# Editing a nanobody against a DUF3343 domain-containing protein

Target, the DUF3343 domain-containing protein of Coprothermobacter proteolyticus: MEQHSTSGYYLITFPSVHHAMAFEDKARNGPLVFQLIPVPREISSSCGVAAKVQHITKEELLQLLREYNLSFSGVYFYADDGFSKPQRVL

Starting nanobody, numbered sequentially rather than by an antibody scheme: EVQLVESGGGLVQAGGSLGLSCSASGLTLDPEIMGWYRQAPGKQREFVARISSKFRAIYADTVKGRFTISRDNAKNTVYLQMNSLKPEDTAVYYCSSVGTDSDEYWGQGTLVTVSS

Structure prediction before any mutation:
């Protein structure tokens, strides 16, 4: 019995809104399903923009971040269980 | 009734080449992302390559330079050209697609065996 490789989603945080916009520009039309959202309070109390990324494994995401030379401040995993705390994975 | 059907698997000698294809049918929306994954006996499924509808691709480090992913958007078909094959490439290869509706679909897999 196989499980899907995606049982949650990733959240990418950035040092600034400028970095988030650069991410969107570079990742546009790339092999990535994402949307920009406000940084969740459990991650940061300050205002900011994060990228919610779905349908991707950790290995794929790390490869994409490296190949596209994308700058970020953190990467978190949100499980689809509704109660686990996000885990920082980078 | 979405179906992804892989084809092209088989037995090949190390150093050889093999081309896989995967056709998606029954989709209501064109897939944004199509990809290839593989699972060797006793191992977890691993990423091989993925490609967007605009033909931007990424590859696993283990296949980069040897494998090429491509797609035909008119046919909703993705291909994987595998060159310089090694015994460690032996696995069941699965095709996947992700639509604009964020639904994810998987094929049943095609077996590739690389003999030394």
């Amino acid at each position: 019995m196989e499980q899907h490789s995606t049982s949650g989603y990733y959240l990418i945080t950035f040092p600034s809104v400028h970095h988030a916009m650069a991410f969107e520009d570079k990742a546009r039309n790339g092999p990535l399903v994402f949307q920009l959202i406000p940084v969740p309070r459990e991650i940061s109390s300050s205002c900011g923009v994060a990228a919610k990324v779905q349908h991707i494994t950790k290995e794929e995401l790390l490869q994409l971040l490296r190949e596209y030379n994308l700058s970020f401040s953190g990467v978190y995993f949100y499980a689809d269980d509704g109660f686990s705390k996000p885990q920082r994975v980078l | 009734e979405v179906q992804l059907v892989e084809s092209g698997g088989g037995l090949v000698q190390a150093g050889g080449s093999l081309g896989l294809s995967c056709s998606a049918s029954g989709l209501t929306l064109d897939p944004e992302i199509m990809g290839w994954y593989r699972q060797a006996p006793g191992k977890q499924r691993e990423f091989v390559a993925r490609i967007s509808s605009k033909f931007r691709a990424i590859y696993a480090d283990t296949v980069k330079g040897r494998f090429t992913i491509s797609r035909d958007n008119a046919k909703n078909t993705v291909y994987l050209q595998m060159n310089s094959l090694k015994p460690e490439d032996t696995a069941v290869y699965y095709c996947s697609s992700v639509g604009t509706d964020s639904d994810e679909y998987w094929g049943q897999g095609t077996l590739v065996t690389v003999s030394s």

All structures and outcomes here are model predictions, not experimental results.

Design 1. From what the model says, I58F+V98A+T100L likely enhances binding over the starting nanobody. In CDR2, F58 keeps the old contacts with target P31, L64 and E67 and adds Q63. In CDR3, A98 still rests against target H55, while L100 reaches target V33 and Q35, where threonine had no stable contact. Binder G99 and D101 gain hydrogen bonds to target H55 and Q54 respectively, although binder D61 loses its salt bridge to target R66. Broader nonpolar contact and a better-seated CDR3 may both contribute. This design becomes the template.

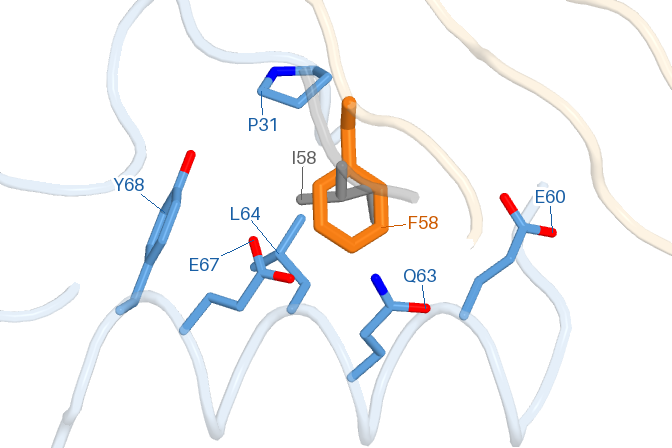
I58F beside target P31, Q63, L64 and E67, with the old side chain gray, the new one orange and target residues blue. Here and below, any dashes link polar atoms that lie close in one sampled model; the description keeps to bonds found in a majority of the models.

Design 2. For the binder in complex with the target, S52I+F58Y+Y59S+D103F is predicted to reduce affinity sharply. The model cannot place this variant reliably, so its contacts are unknown. In the template, CDR2's small S52 hydrogen-bonds to the backbone of target N29 and lies against G30. Isoleucine is bulkier and has no hydroxyl, so it may fit poorly, but the other edits could also be responsible.

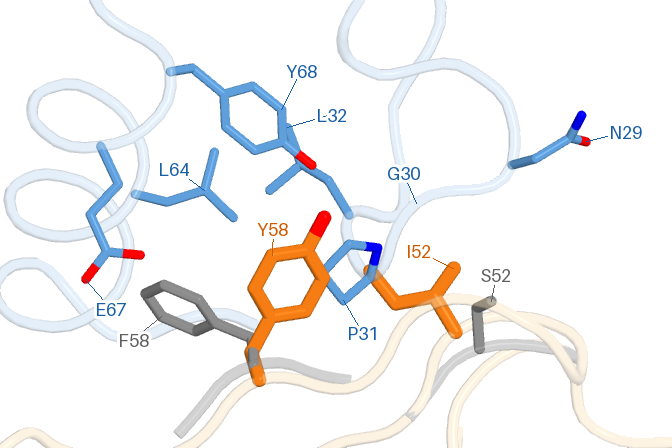
F58Y and S52I, laid onto the template's pose, near target N29, G30, P31 and L64.

Design 3. Flagging R50Y+D101Y+E104D+Y105K: probably far looser than the template, in the model's view. No dependable complex emerges. Binder R50, in CDR2, normally forms a salt bridge with target E60 and hydrogen-bonds to the backbone of target P31 and H55. Tyrosine lacks both its charge and its multiple donors. Replacing D101 also removes the carboxylate that bonds to target Q54.

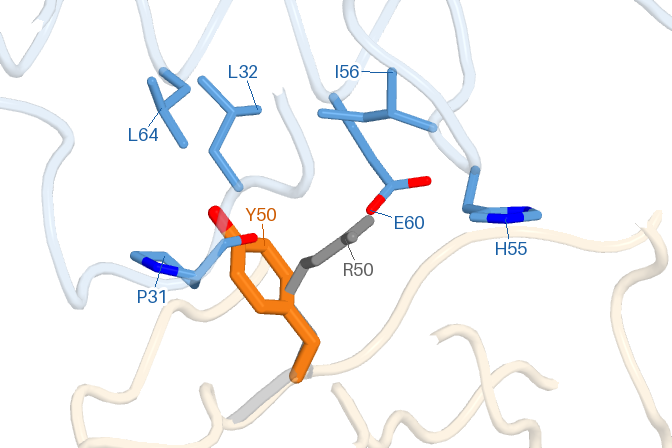
R50Y, laid onto the template's pose, near target P31, H55 and E60.

Design 4. The model suggests that S52F+D103Y+Y105S greatly diminishes binding. The variant's placement is uncertain. In the template, CDR3 residue D103 only grazes target H55 and Y105 has no lasting contact, so suspicion falls on position 52. A phenyl ring probably has little room against the target's N29–G30 backbone.

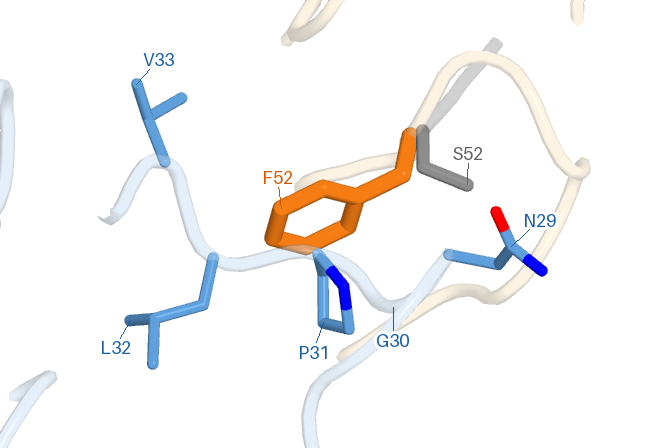
S52F, laid onto the template's pose, near target N29, G30 and P31.

Design 5. In complex with the target, R50F+S52T+Y59L+A98V is predicted to lose much affinity. Again there is no trustworthy structure. Phenylalanine cannot supply any of R50's polar bonds, which makes it the leading suspect. Threonine keeps a hydroxyl at 52, and A98V restores the starting residue, but neither can be judged separately here.

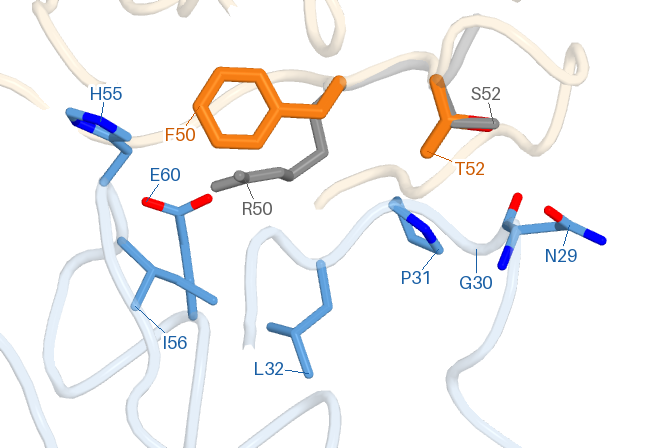
R50F and S52T, laid onto the template's pose, near target N29, P31, H55 and E60.

Design 6. Flagging D30S+R56D+G99A: probably indistinguishable from the template in predicted binding. CDR1 position 30 makes no stable contact before or after. In CDR2, D56 keeps arginine's contact with target G30, adds P31 and hydrogen-bonds to target Y68. A99 preserves the backbone bond to target H55, and binder R50 picks up target I56. Extra contacts evidently do not guarantee a gain, and the template stays.

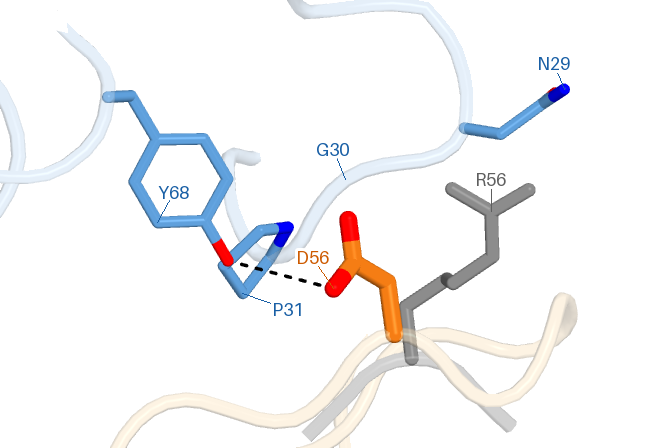
R56D beside target G30, P31 and Y68.

Design 7. From what the model says, R50I+Y105N likely weakens binding severely. No convincing binding mode is found. Because binder Y105 has no persistent target contact, this design points most directly at R50. Isoleucine offers nonpolar surface but leaves target E60 without its positive partner and cannot bond to the nearby backbone.

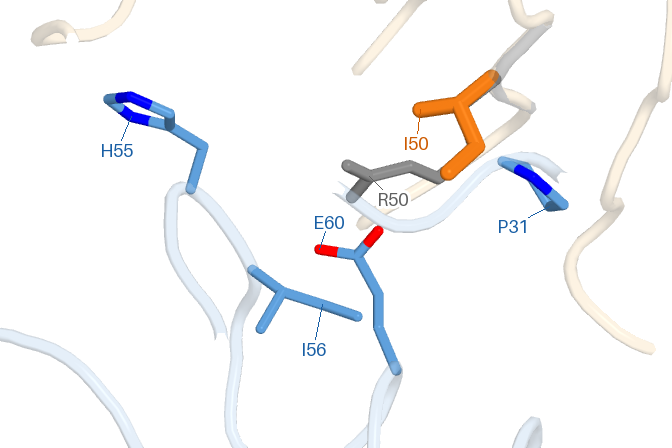
R50I, laid onto the template's pose, near target P31, H55, I56 and E60.

Design 8. For the bound nanobody, I33W+R50Y+K54D+R56Y is predicted to be strongly affinity-reducing. The model settles on no clear arrangement. CDR1's I33 normally nestles against target P31 and V33, where tryptophan may be too large. The edits also replace the side chains touching target N29 and G30, and losing R50 could be explanation enough.

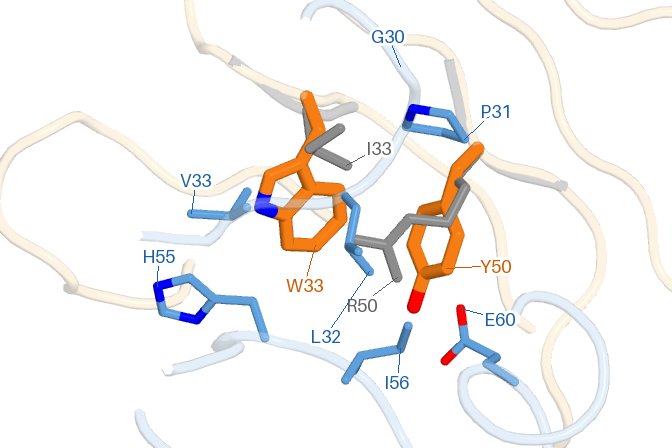
I33W and R50Y, laid onto the template's pose, near target P31, V33 and E60.

Design 9. Flagging F58Q+D101T: probably much looser than the template, according to the model. The docking becomes unreliable even with R50 and S52 intact. Glutamine puts a polar amide where a ring covered target P31 and L64, while threonine removes the carboxylate bonded to target Q54. Either loss could matter.

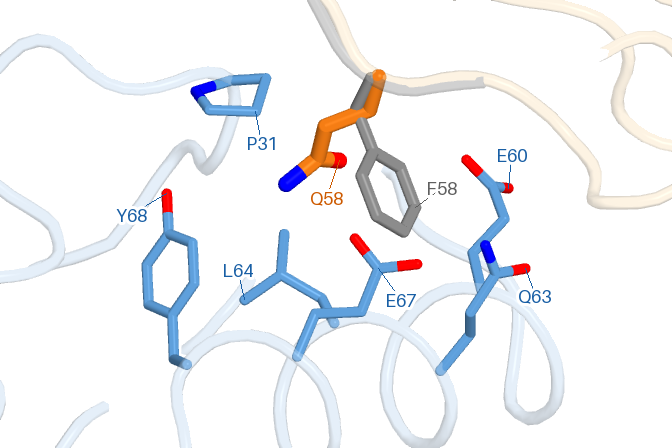
F58Q, laid onto the template's pose, near target P31, Q63, L64 and E67.

Design 10. By the model's account, R50Y+Y59Q+G99A+D101E likely diminishes binding substantially. The resulting complex is too uncertain to read. Binder positions 59 and 99 bond to target Q63 and H55 through their backbones, which in principle survive a side-chain swap. Losing R50 is the more obvious liability, although glutamate may also overshoot target Q54.

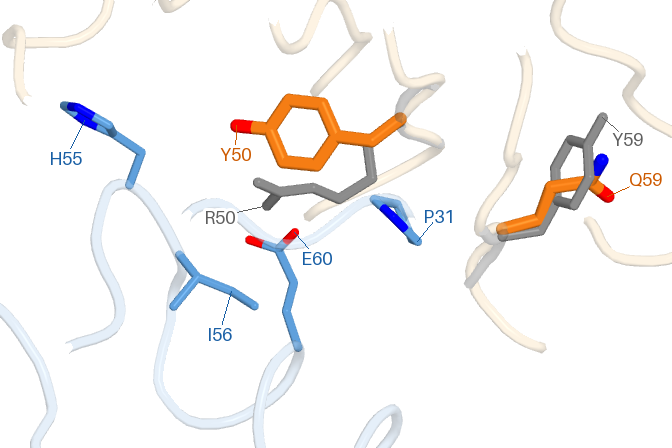
R50Y and Y59Q, laid onto the template's pose, with target P31, H55, I56 and E60.

Design 11. With the target bound, F58W+G99L+L100F+S102F is predicted to reduce affinity. W58 adds contact with target E60 and hydrogen-bonds to E67. F100 spreads beyond target V33 and Q35 to F34, K52 and Q54, while L99 and F102 retain their backbone bonds to target H55. These richer contacts do not explain the decline. So much added bulk may strain the fit.

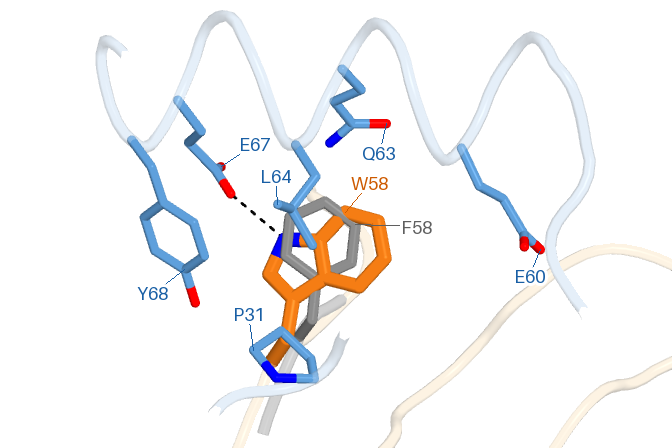
F58W beside target P31, E60, L64 and E67.

Design 12. Flagging D101Y+E104D: probably looser than the template, as modelled. D104 still touches target H55, but Y101 loses both the side-chain and backbone bonds to target Q54 and finds no stable replacement. That loss is the likelier cause. The same edits were part of design 3, so its steeper fall probably involves R50Y or Y105K.

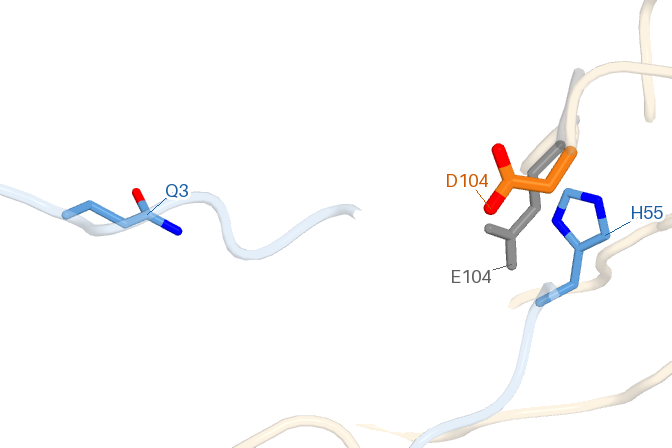
E104D with target Q3 and H55.

Design 13. From what the model says, S52D+A98S likely impairs binding heavily. Its contacts cannot be assigned with confidence. Aspartate brings a negative charge where serine approached the backbone of target N29, and a carbonyl oxygen would be a poor partner for it. A98S meanwhile adds a hydroxyl where a simple methyl met target H55.

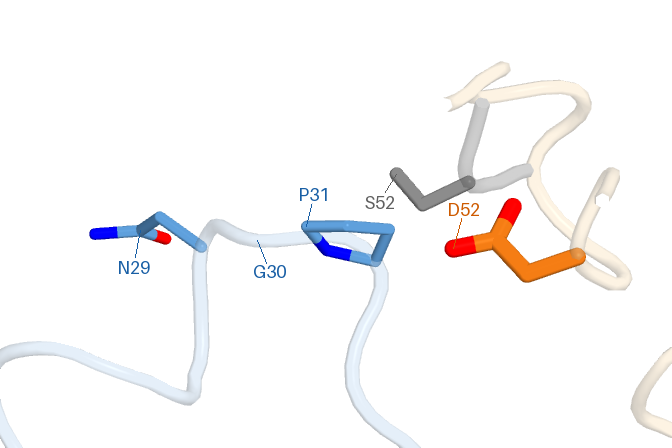
S52D near target N29, G30 and P31.

Design 14. For the binder in complex with the target, I33F+F58I+S102Y+Y105F is predicted to cut affinity drastically. No credible complex forms in the model. F58I gives up the ring, but the starting nanobody docks with isoleucine there, so reversion alone seems insufficient. New rings may crowd target P31 and V33 from position 33, or target H55 from position 102.

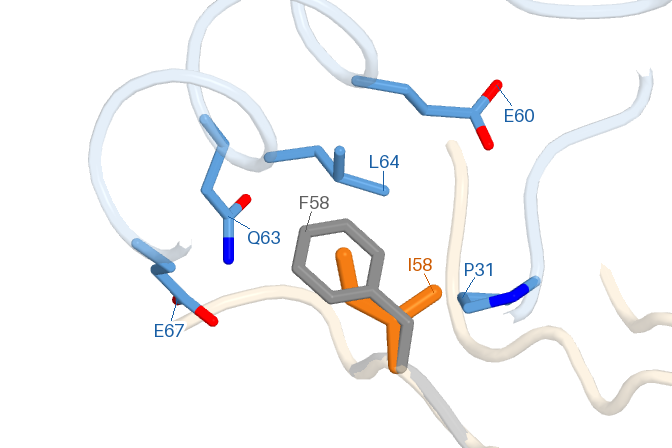
F58I, laid onto the template's pose, near target P31, Q63, L64 and E67.

Design 15. Flagging R50N+Y59H: probably far looser than the template, by prediction. The binding geometry is left unresolved. Asparagine can donate hydrogen bonds, but it is neutral and probably too short to link target E60 with the P31 and H55 backbone. Polarity alone seems no substitute for arginine, though Y59H may share the blame.

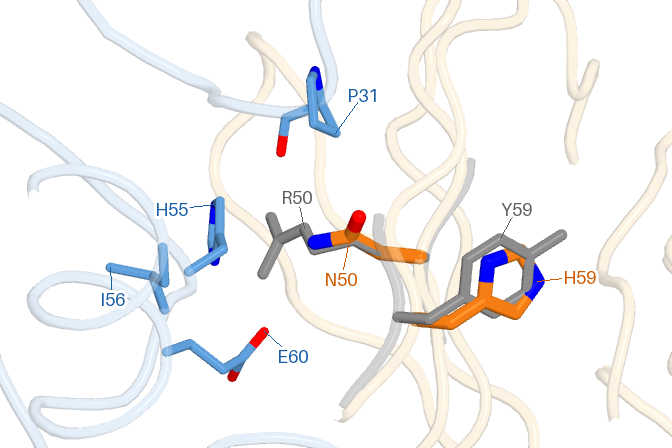
R50N and Y59H, laid onto the template's pose, with target P31, H55, I56 and E60.

Design 16. The model indicates that G99A+E104Q likely enhances binding. Both CDR3 positions keep their contacts with target H55, and binder R50 gains target I56, as in design 6. Alanine may steady the loop, while glutamine keeps glutamate's length without its charge. The contacts barely change, so these explanations are tentative and neither edit earns sole credit. Both enter the template.

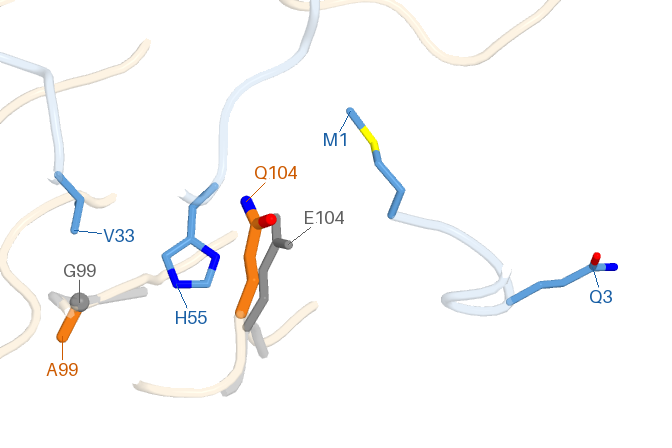
G99A and E104Q near target V33 and H55.

Design 17. In the complex, F58Y+A98M+D101W is predicted to be a strongly affinity-reducing change. The model offers no secure placement. Tryptophan removes the carboxylate facing target Q54, methionine may crowd target H55, and tyrosine adds a hydroxyl near the target helix carrying L64. F58Y also appeared in design 2, but always alongside other risky edits.

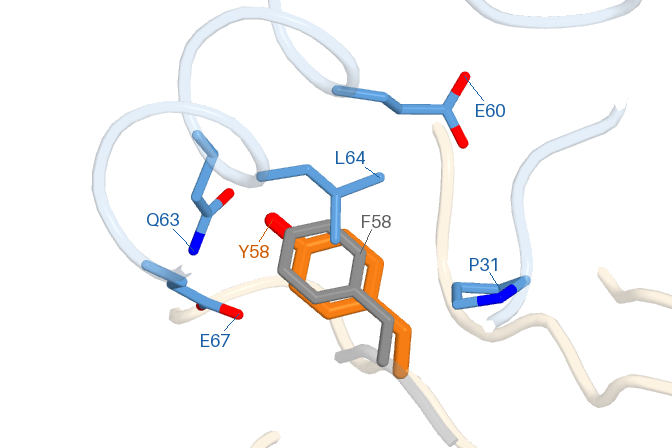
F58Y near target P31, Q63, L64 and E67.

Design 18. Flagging I33V+F55S+R56N+D103P: probably tighter than the template, according to the model. Binder V33 keeps target P31 and V33 while giving up L32. N56 bonds to the backbone of target N29, whereas arginine had reached that of K26 and R28, and binder S52 gains target P31. S55 and P103 contribute little direct contact, like their predecessors. Smaller side chains may let the loops settle closer, and proline may stiffen CDR3. These edits all join the template.

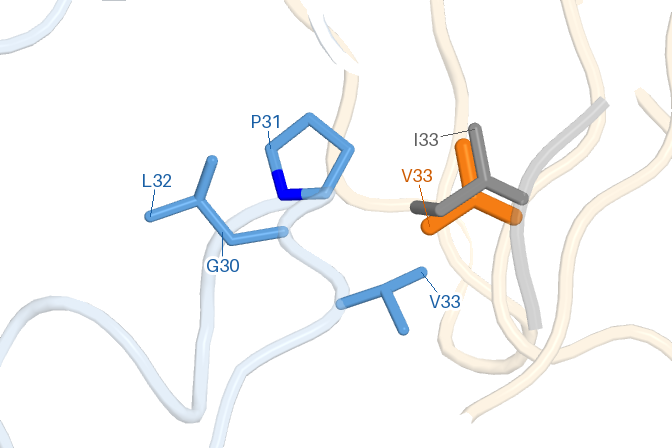
Binder I33V beside target P31, L32 and V33.

Design 19. From what the model says, I51Y+A57S+D101E likely diminishes binding greatly. E101 keeps the backbone bond to target Q54 and trades the side-chain one for a hydrogen bond to target Q35 and a salt bridge with K52. CDR2 positions 51 and 57 lose only glancing contact with target P31. These changes do not account for the drop. Position 51 usually faces a nanobody's core, so tyrosine may distort CDR2.

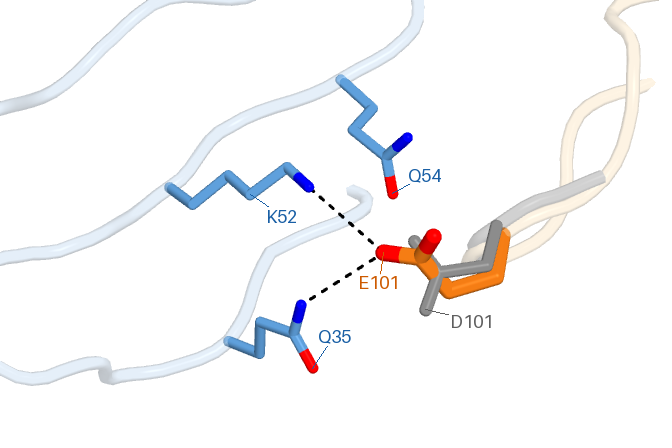
D101E beside target Q35, K52 and Q54.

Design 18 is the best overall, carrying I33V+F55S+R56N+I58F+V98A+G99A+T100L+D103P+E104Q. It is predicted to bind far better than the starting nanobody, though its modelled interface is only moderately certain.

Final sequence: EVQLVESGGGLVQAGGSLGLSCSASGLTLDPEVMGWYRQAPGKQREFVARISSKSNAFYADTVKGRFTISRDNAKNTVYLQMNSLKPEDTAVYYCSSAALDSPQYWGQGTLVTVSS

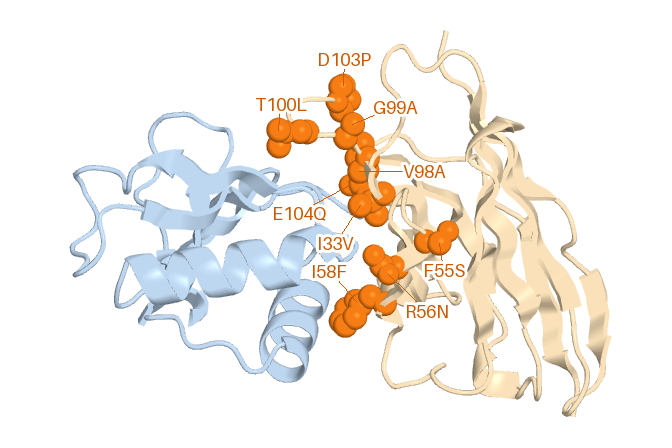
The final complex, with the target pale blue, the binder pale orange and side chains that differ from the start as orange spheres.

What does this target want from a binder? The predictions favor arginine at 50, linking target E60 to the backbone of P31 and H55, and a small serine at 52 against target G30 and P31. Every design replacing either fares far worse, although none changes one alone. Around this center, they favor a compact aliphatic residue at 33, asparagine at 56 beside target N29, and phenylalanine at 58 against the target's Q63, L64 and E67 helix. Framework Y37, F47, D61 and K64 also meet that helix and remain untested.

In CDR3, the predictions favor alanines at 98 and 99, serine at 102 and glutamine at 104 around target H55, with the backbone bonds from 99 and 102 preserved. They also favor leucine at 100 against target V33, F34 and Q35, and aspartate at 101 facing target Q54.

They argue against losing R50's charge and reach, enlarging position 52, replacing D101, or loading positions 33 and 51 and CDR3 with large rings. Added contacts and salt bridges can accompany weaker predicted binding, so the better guide appears to be side chains that fit while keeping the central polar bonds intact.